A binder for this site on the UPF0102 protein AQUSIP_16680, from Gammaproteobacteria, has to cover a row of leucines on a helix crowded with charged side chains, along with the strands and loops beside it. The chemical problem is to bury nonpolar surface while leaving the neighbouring charges either paired or in contact with water. All structures and binding outcomes described here are computed, and none has been measured.

Target sequence: MIMQDISRKKLGQLKELEAKRFLQGNGLALIEQNYRCYHGEIDLIMRDRDDIVFVEVRSRRRLDYGRAAETVNKNKQTKLARTAMHFLQKRDWLYKVNSRFDIIAMQKVDGEWQLEWIKNAFFSGI

Starting design, a 63-residue minibinder: DSDIDEIIDFVRSIAKQDGLSEAWKKVDKSVLRARVREFEESEDDEESFERLIRFIKSALANQ

Co-folded model of the target and the binder:
């Protein structure tokens, strides 16, 4: 049903909006959100002092027993890196600014949503 | 309603994280549910989300 699909989309949007609010409350400034090119998409692009921070927002409603740490697979990492490079090139910032990849992970634990900010979540070589 | 309840659970967690636990306790839950439905129906996700957060904060002013 279209109504259920709309609700899932709205919850996803709410999670991205909260990630933005959280990072802004920690002193980061928004540069751009939902940046897209033919390589992929980046949820949030922020500035942390002199660093450009590419942020992936991830969430799970429920954990299996002993829930393993959430990771971004190699294919997704490659797409994120290529998309980030495209952004930096378009802004004429490639090789001129420091950058990193962070994850905002959201999980529901014992009925409560928890947010974890994982800085430098992976290395991309850019 | 279960989708609405999931959004309400997330908003409760945001309120606690933002130090708004007392506002959350005071907010009229039937009005909150109506405001969450408005958020679901809204075309502007960011504006409707900001309105929802302001609504919760206002519970402190209406003691």
């Amino acid at each position: 049903m279209i109504m259920q699909d709309i609700s899932r989309k709205k919850l996803g949007q709410l999670k991205e909006l909260e990630a933005k609010r959280f990072l802004q409350g920690n002193g980061l400034a928004l540069i751009e959100q939902n940046y897209r090119c033919y390589h992929g998409e980046i949820d949030l692009i922020m500035r942390d002092r002199d660093d450009i921070v590419f942020v992936e927002v991830r969430s799970r409603r429920r954990l299996d027993y002993g829930r393993a740490a959430e990771t971004v697979n190699k294919n997704k990492q490659t797409k994120l890196a290529r998309t980030a490079m495209h952004f930096l090139q378009k802004r004429d910032w490639l090789y001129k600014v420091n950058s990193r990849f962070d994850i905002i992970a959201m999980q529901k634990v014992d009925g409560e949503w928890q947010l974890e900010w994982i800085k430098n979540a992976f290395f991309s070589g850019i | 309603d279960s989708d609405i309840d999931e959004i309400i659970d997330f908003v409760r967690s945001i309120a606690k994280q933002d130090g708004l636990s007392e506002a959350w306790k005071k907010v009229d839950k039937s009005v909150l549910r109506a405001r969450v439905r408005e958020f679901e129906e809204s075309e502007d996700d960011e504006e409707s989300f900001e309105r929802l957060i302001r609504f919760i904060k206002s519970a402190l002013a209406n003691q």

The starting design meets the target through helices 1, 3 and 4 and the loop between the last two. It is the current lead at the outset, and each variant is made from, and compared with, whichever design leads at that point.

E6D probably leaves the binder holding the target less tightly, according to the prediction. In binder helix 1, E6 forms salt bridges with target R61 and K108. Aspartate keeps the charge but is one methylene shorter, so it may not reach both partners. The variant has no reliable bound pose against which to check this.

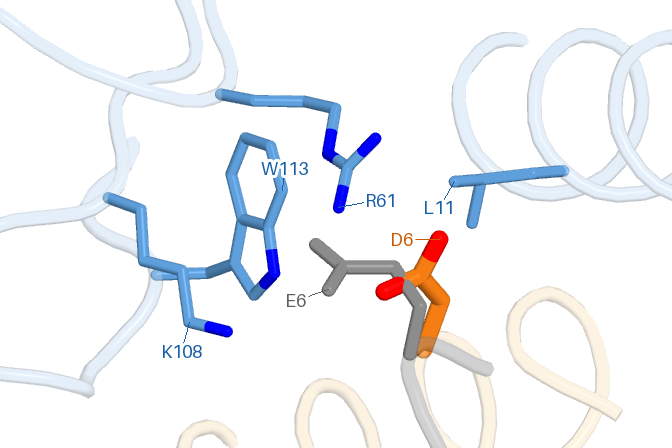
E6D overlaid on the lead's pose near target L11, R61, K108 and W113, with the old side chain gray, the new one orange and target residues blue. Only one of the repeated predictions is pictured each time, with dashes for its possible hydrogen bonds; some don't hold up in repeat predictions, and the text doesn't count them.

The variant combining F10S and V11T is predicted to associate less readily than the current lead. Binder F10 lies against target L14, K15, E18, M106 and W113, while V11 only grazes target L14. Losing the large aromatic ring is a plausible cause, but the variant's placement is uncertain and the two changes cannot be separated.

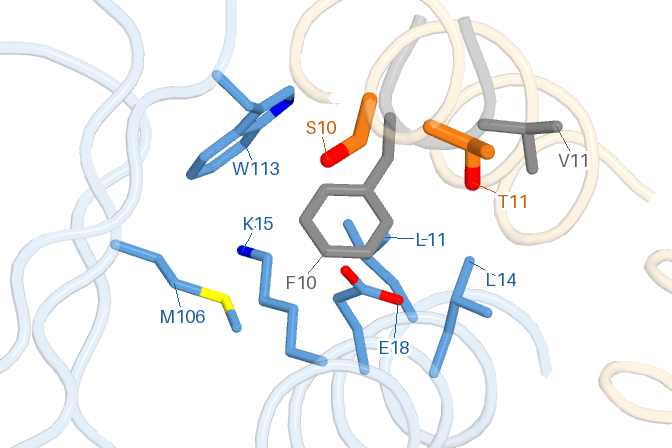
F10S and V11T overlaid on the lead's pose, with target L11, L14, K15, E18, M106 and W113.

Following E6K, predicted affinity for the target decreases relative to the current lead. The change puts a positive charge where glutamate pairs with target R61 and K108. Repulsion in place of attraction is a reasonable inference, although no dependable structure shows where the lysine goes.

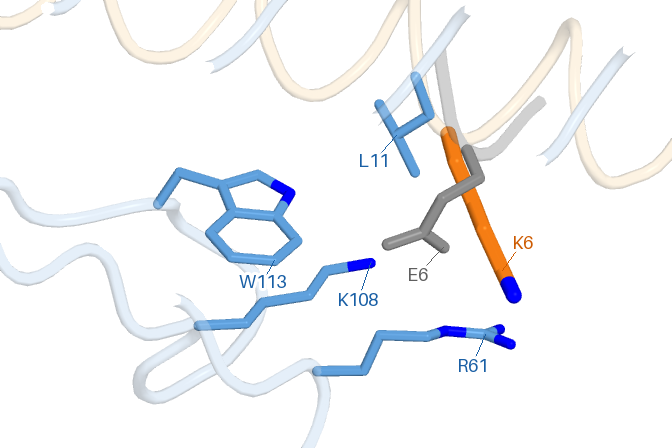
E6K overlaid on the lead's pose, with target L11, R61, K108 and W113.

The I7V variant's modelled engagement with the target likely remains steady. In helix 1, I7 rests against target L11, whereas the smaller valine only brushes target L14. The missing methyl group seems to matter little here, and the current lead keeps its isoleucine.

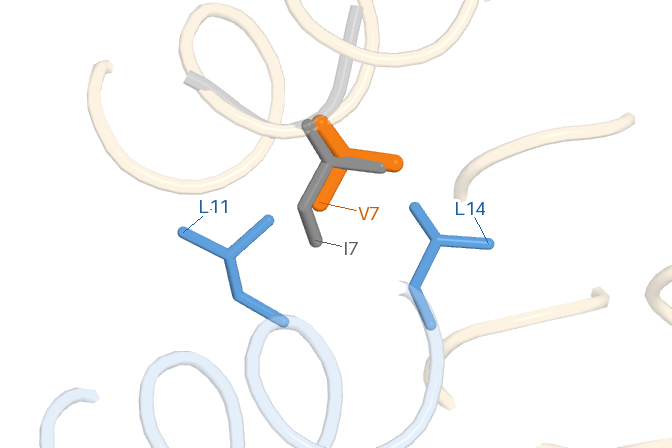
I7V beside target L11 and L14.

F39M is expected to leave the binder less tightly bound. In helix 3, F39 covers target K10 and L14, and its backbone hydrogen bonds to that lysine. Methionine is also hydrophobic, but its flexible chain may be a poor substitute for a broad, rigid ring. Its own contacts cannot be assigned with confidence.

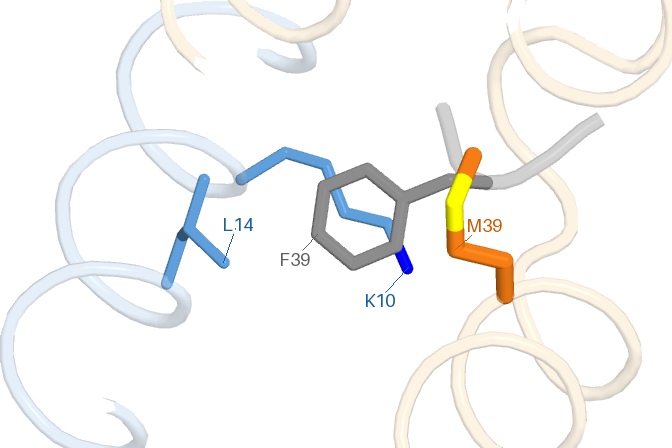
F39M overlaid on the lead's pose, with target K10 and L14.

With E6H, the binder is computed to associate less readily than the current lead. Histidine is mostly uncharged at neutral pH and is unlikely to replace the salt bridges to target R61 and K108. The pose is again uncertain, but the aspartate, lysine and histidine results together suggest that the starting design uses both the charge and the reach of E6.

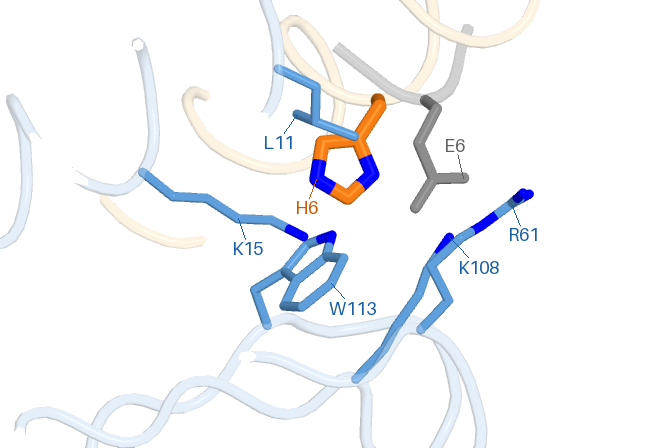
E6H overlaid on the lead's pose, with target L11, K15, R61, K108 and W113.

After F10V and D18Y together, predicted affinity falls. Valine offers much less surface than F10 to the patch around target L14, M106 and W113. Tyrosine at binder position 18 removes a negative charge close to target E18, but also gives up a salt bridge with target R21. Either change could be responsible, and no trustworthy pose distinguishes them.

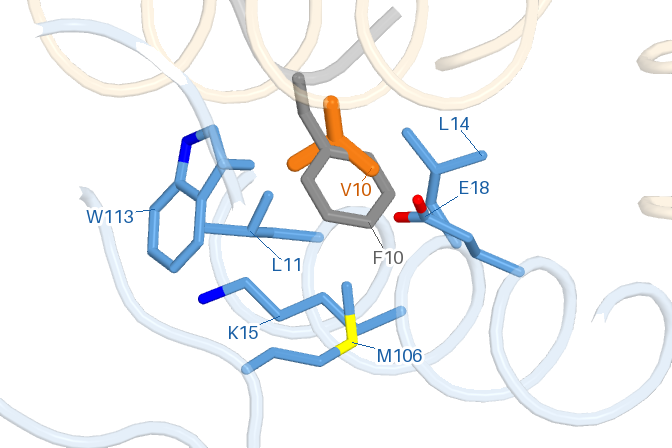
F10V among target L11, L14, K15, E18, M106 and W113.

The R12Y variant's engagement with the target is predicted to fade. From helix 1, R12 donates a hydrogen bond to the backbone of target G111 and pairs with target E112. Tyrosine lacks the positive charge that suits a carbonyl and a carboxylate, which may explain the result, though its position is unresolved.

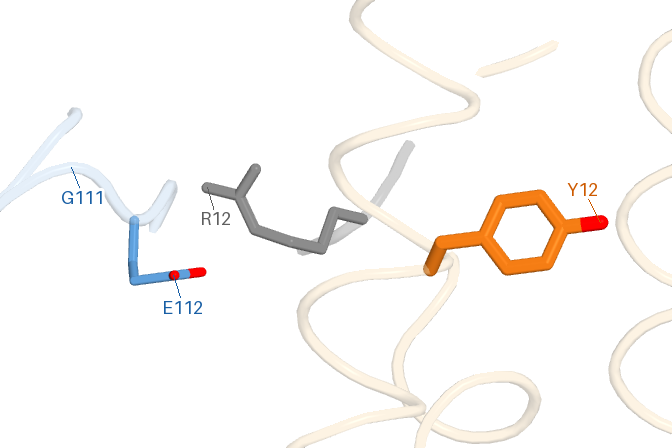
R12Y overlaid on the lead's pose, with target G111 and E112.

F49W probably loosens binding, as modelled. In helix 4, F49 sits against target L14, L17 and R21, where a flat ring suits the leucines and the long arginine side chain. The larger indole may not fit the same space, but without a reliable pose, crowding is only an inference.

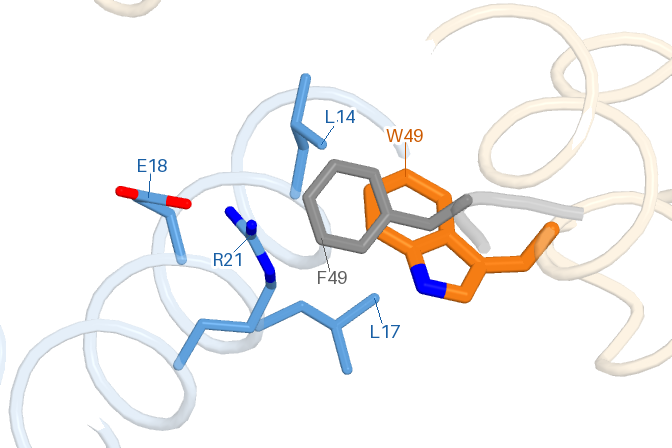
F49W overlaid on the lead's pose, with target L14, L17, E18 and R21.

The K16A variant is predicted to associate about as readily as the current lead. Alanine in helix 1 loses the salt bridge to target E112 and makes no lasting contact, while binder D45 gains a hydrogen bond to target Q13. The bridge may be worth little, or the new bond may offset its loss. The starting design remains the lead.

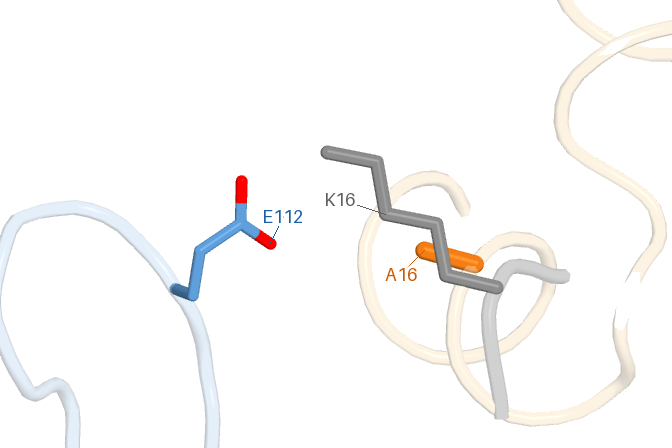
K16A beside target E112.

Following D45T, predicted affinity increases greatly. In helix 4, D45 lies against target K10 and forms a salt bridge with it. Threonine instead hydrogen bonds to both target K10 and Q13 and nestles against the glutamine. A hydroxyl on a small, branched side chain may serve these two neighbours at a lower desolvation cost than a carboxylate.

Elsewhere, binder S42 gains a hydrogen bond to target K10, and binder D9 settles against target K108. Binder D18 is no longer close to the like charge of target E18, while F39 loses its backbone bond to target K10. Some of the gain may therefore come from a wider adjustment. D45T is carried forward in the new lead.

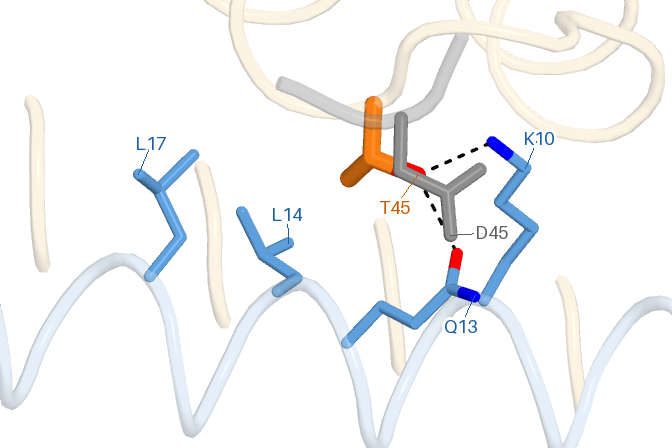
D45T with target K10, Q13, L14 and L17.

The E40A variant's modelled engagement with the target likely intensifies. In helix 3, E40 hydrogen bonds to target S7, whereas alanine only skims target I6, S7 and K10. Binder D3 also gains contact with target R8. Holding a long, charged side chain here may cost more than its hydrogen bond returns, and alanine suits a helix well. The current lead now carries D45T and E40A.

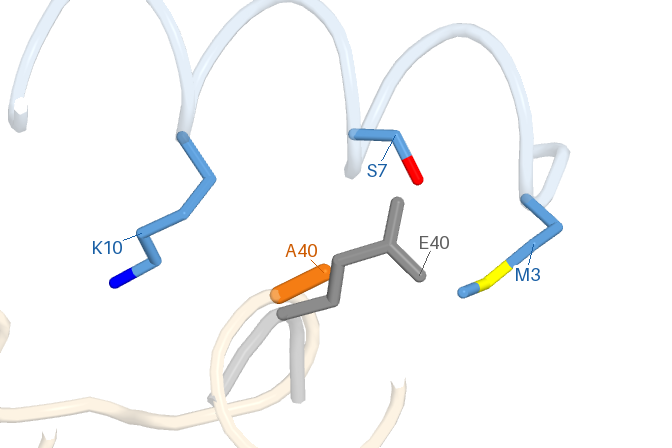
E40A with target M3, S7 and K10.

E46Y is expected to leave the binder holding the target less tightly. In helix 4, E46 both leans on target L17 and pairs with target K20. Tyrosine keeps the leucine contact but loses the salt bridge, and binder D3 loses its packing against target R8. The charge pair appears more useful here than added aromatic surface.

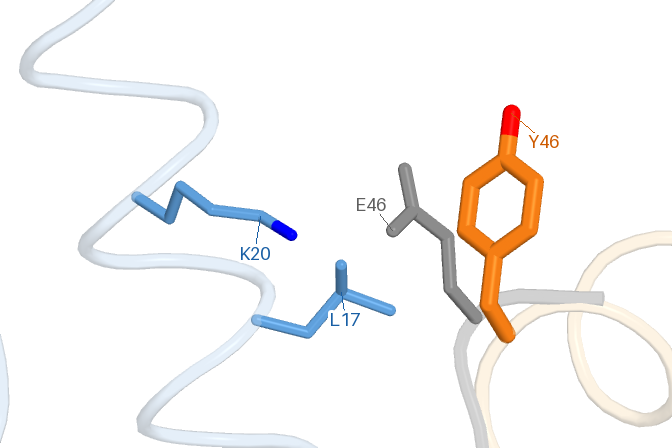
E46Y beside target L17 and K20.

Made on the current lead, E6D gives a variant predicted to associate about as readily. In this background E6 rests against target L11, without the salt bridges it has in the starting design. Aspartate only just reaches that leucine, and binder D3 no longer packs against target R8. With no bridges to lose, shortening may cost less than before. The lead is unchanged.

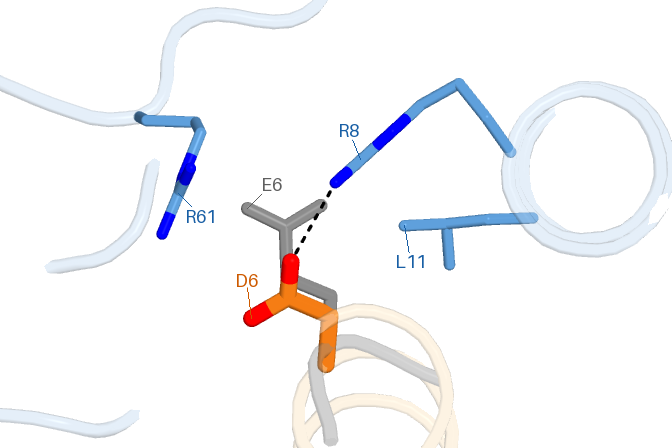
E6D with target R8, L11 and R61.

After A40E and E46D together, computed affinity decreases. The restored E40 touches target S7 and hydrogen bonds to it, while D46 keeps both the contact with target L17 and the bridge to target K20. Packing between binder D3 and target R8 is lost. The result fits the earlier preference for A40, although the shorter acid at position 46 may also contribute.

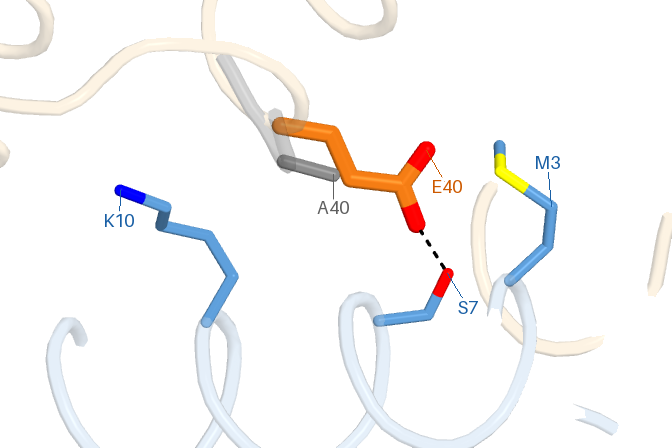
A40E with target M3, S7 and K10.

When A40E is paired with E46N, predicted engagement fades. E40 again contacts target S7, and binder D3 again loses its packing against target R8. Neutral asparagine cannot form a salt bridge and makes only glancing contact with target L17 and K20. Both changes are plausible costs, and neither is kept.

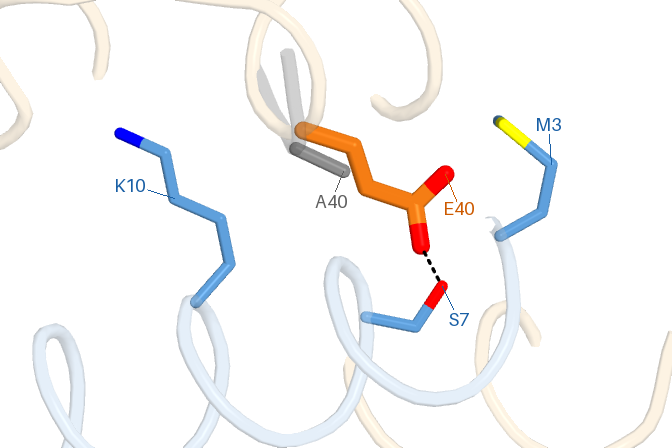
A40E beside target M3, S7 and K10.

Together, E6D and Q17R probably leave the binder more tightly bound, according to the prediction. Position 6 trades contact with target L11 for a salt bridge to target R61. Further along helix 1, position 17 trades a hydrogen bond to the backbone of target W113 for a salt bridge to target E18.

Since E6D alone makes little difference on this same lead, the gain likely involves arginine supplying a partner for that glutamate. Q17R is not tested alone, however, and may depend on D6. Both changes pass into the current lead.

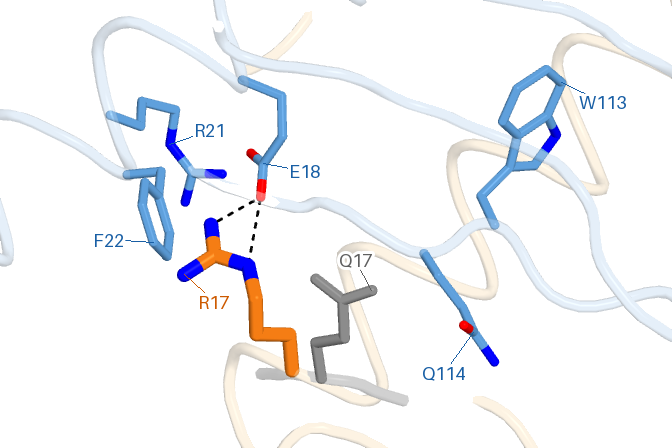
Q17R with target E18, R21, F22, W113 and Q114.

The variant with I7L and F39Q is predicted to associate far less readily than the current lead. Position 7 shifts from target S7 and L11 to target K10, L11 and L14, while glutamine scarcely reaches the target K10 and L14 surface that F39 covers. Binder I14 loses contact with target L14, and S42 loses a hydrogen bond to target K10. New contacts from binder D6 to target K108 and from T45 to target L14 apparently do not compensate. The lost ring is a likely cause, though this pair alone cannot establish that.

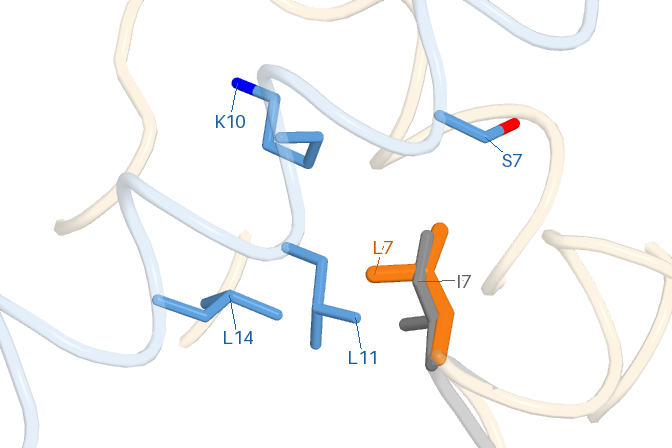
I7L with target S7, K10, L11 and L14.

Following I7L alone, predicted affinity is maintained. Leucine keeps the contact with target L11 and exchanges target S7 for K10, while binder D3 also loses its packing against target S7. This tolerance points to F39Q, alone or in combination with the leucine, as the source of the preceding large drop. I7L is not carried forward.

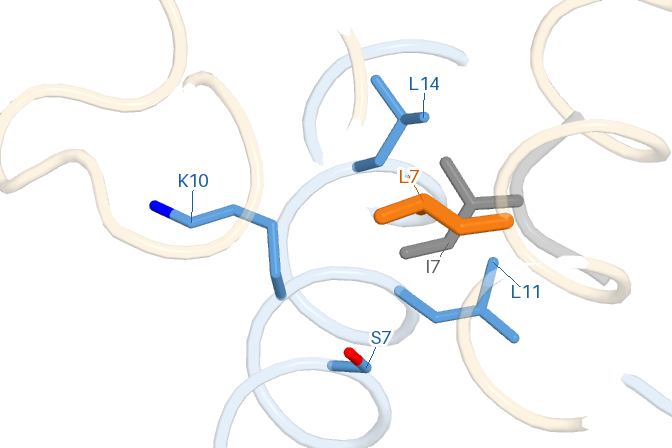
I7L beside target S7, K10, L11 and L14.

The best design overall carries E6D, Q17R, E40A and D45T. It is predicted to bind far better than the starting design, and its interface is modelled with confidence.

Final sequence: DSDIDDIIDFVRSIAKRDGLSEAWKKVDKSVLRARVREFAESEDTEESFERLIRFIKSALANQ

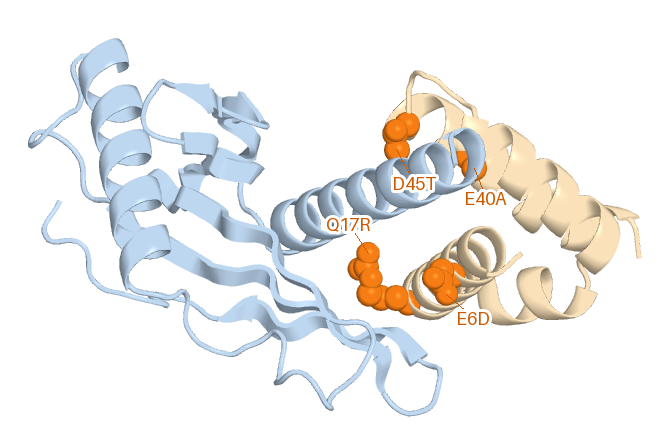
The whole final complex, with the target pale blue, the binder pale orange and the side chains that differ from the start shown as orange spheres.

The predictions favor a binder that surrounds target L14 with three phenylalanines. Binder F10 also reaches target M106 and W113, F39 covers target K10, and F49 lies against target L17 and R21. Every variant that replaces one of these rings fares worse, although position 10 is only changed alongside another residue. Binder position 7 is more forgiving and accepts isoleucine, valine or leucine.

Near target S7, K10 and Q13, the predictions favor small, uncharged side chains over the original acids: threonine at binder position 45 for hydrogen bonding and packing, and alanine at 40. Around the rim they favor complementary charges, with binder R12 by target G111 and E112, E46 facing target K20, and, taken together, R17 facing target E18 and D6 facing target R61. The salt bridge from binder K16 appears dispensable in the starting design. The changes to avoid are smaller, polar or bulkier replacements for the phenylalanines, lysine or histidine at position 6, tyrosine at 12 or 46, and a return to glutamate at 40.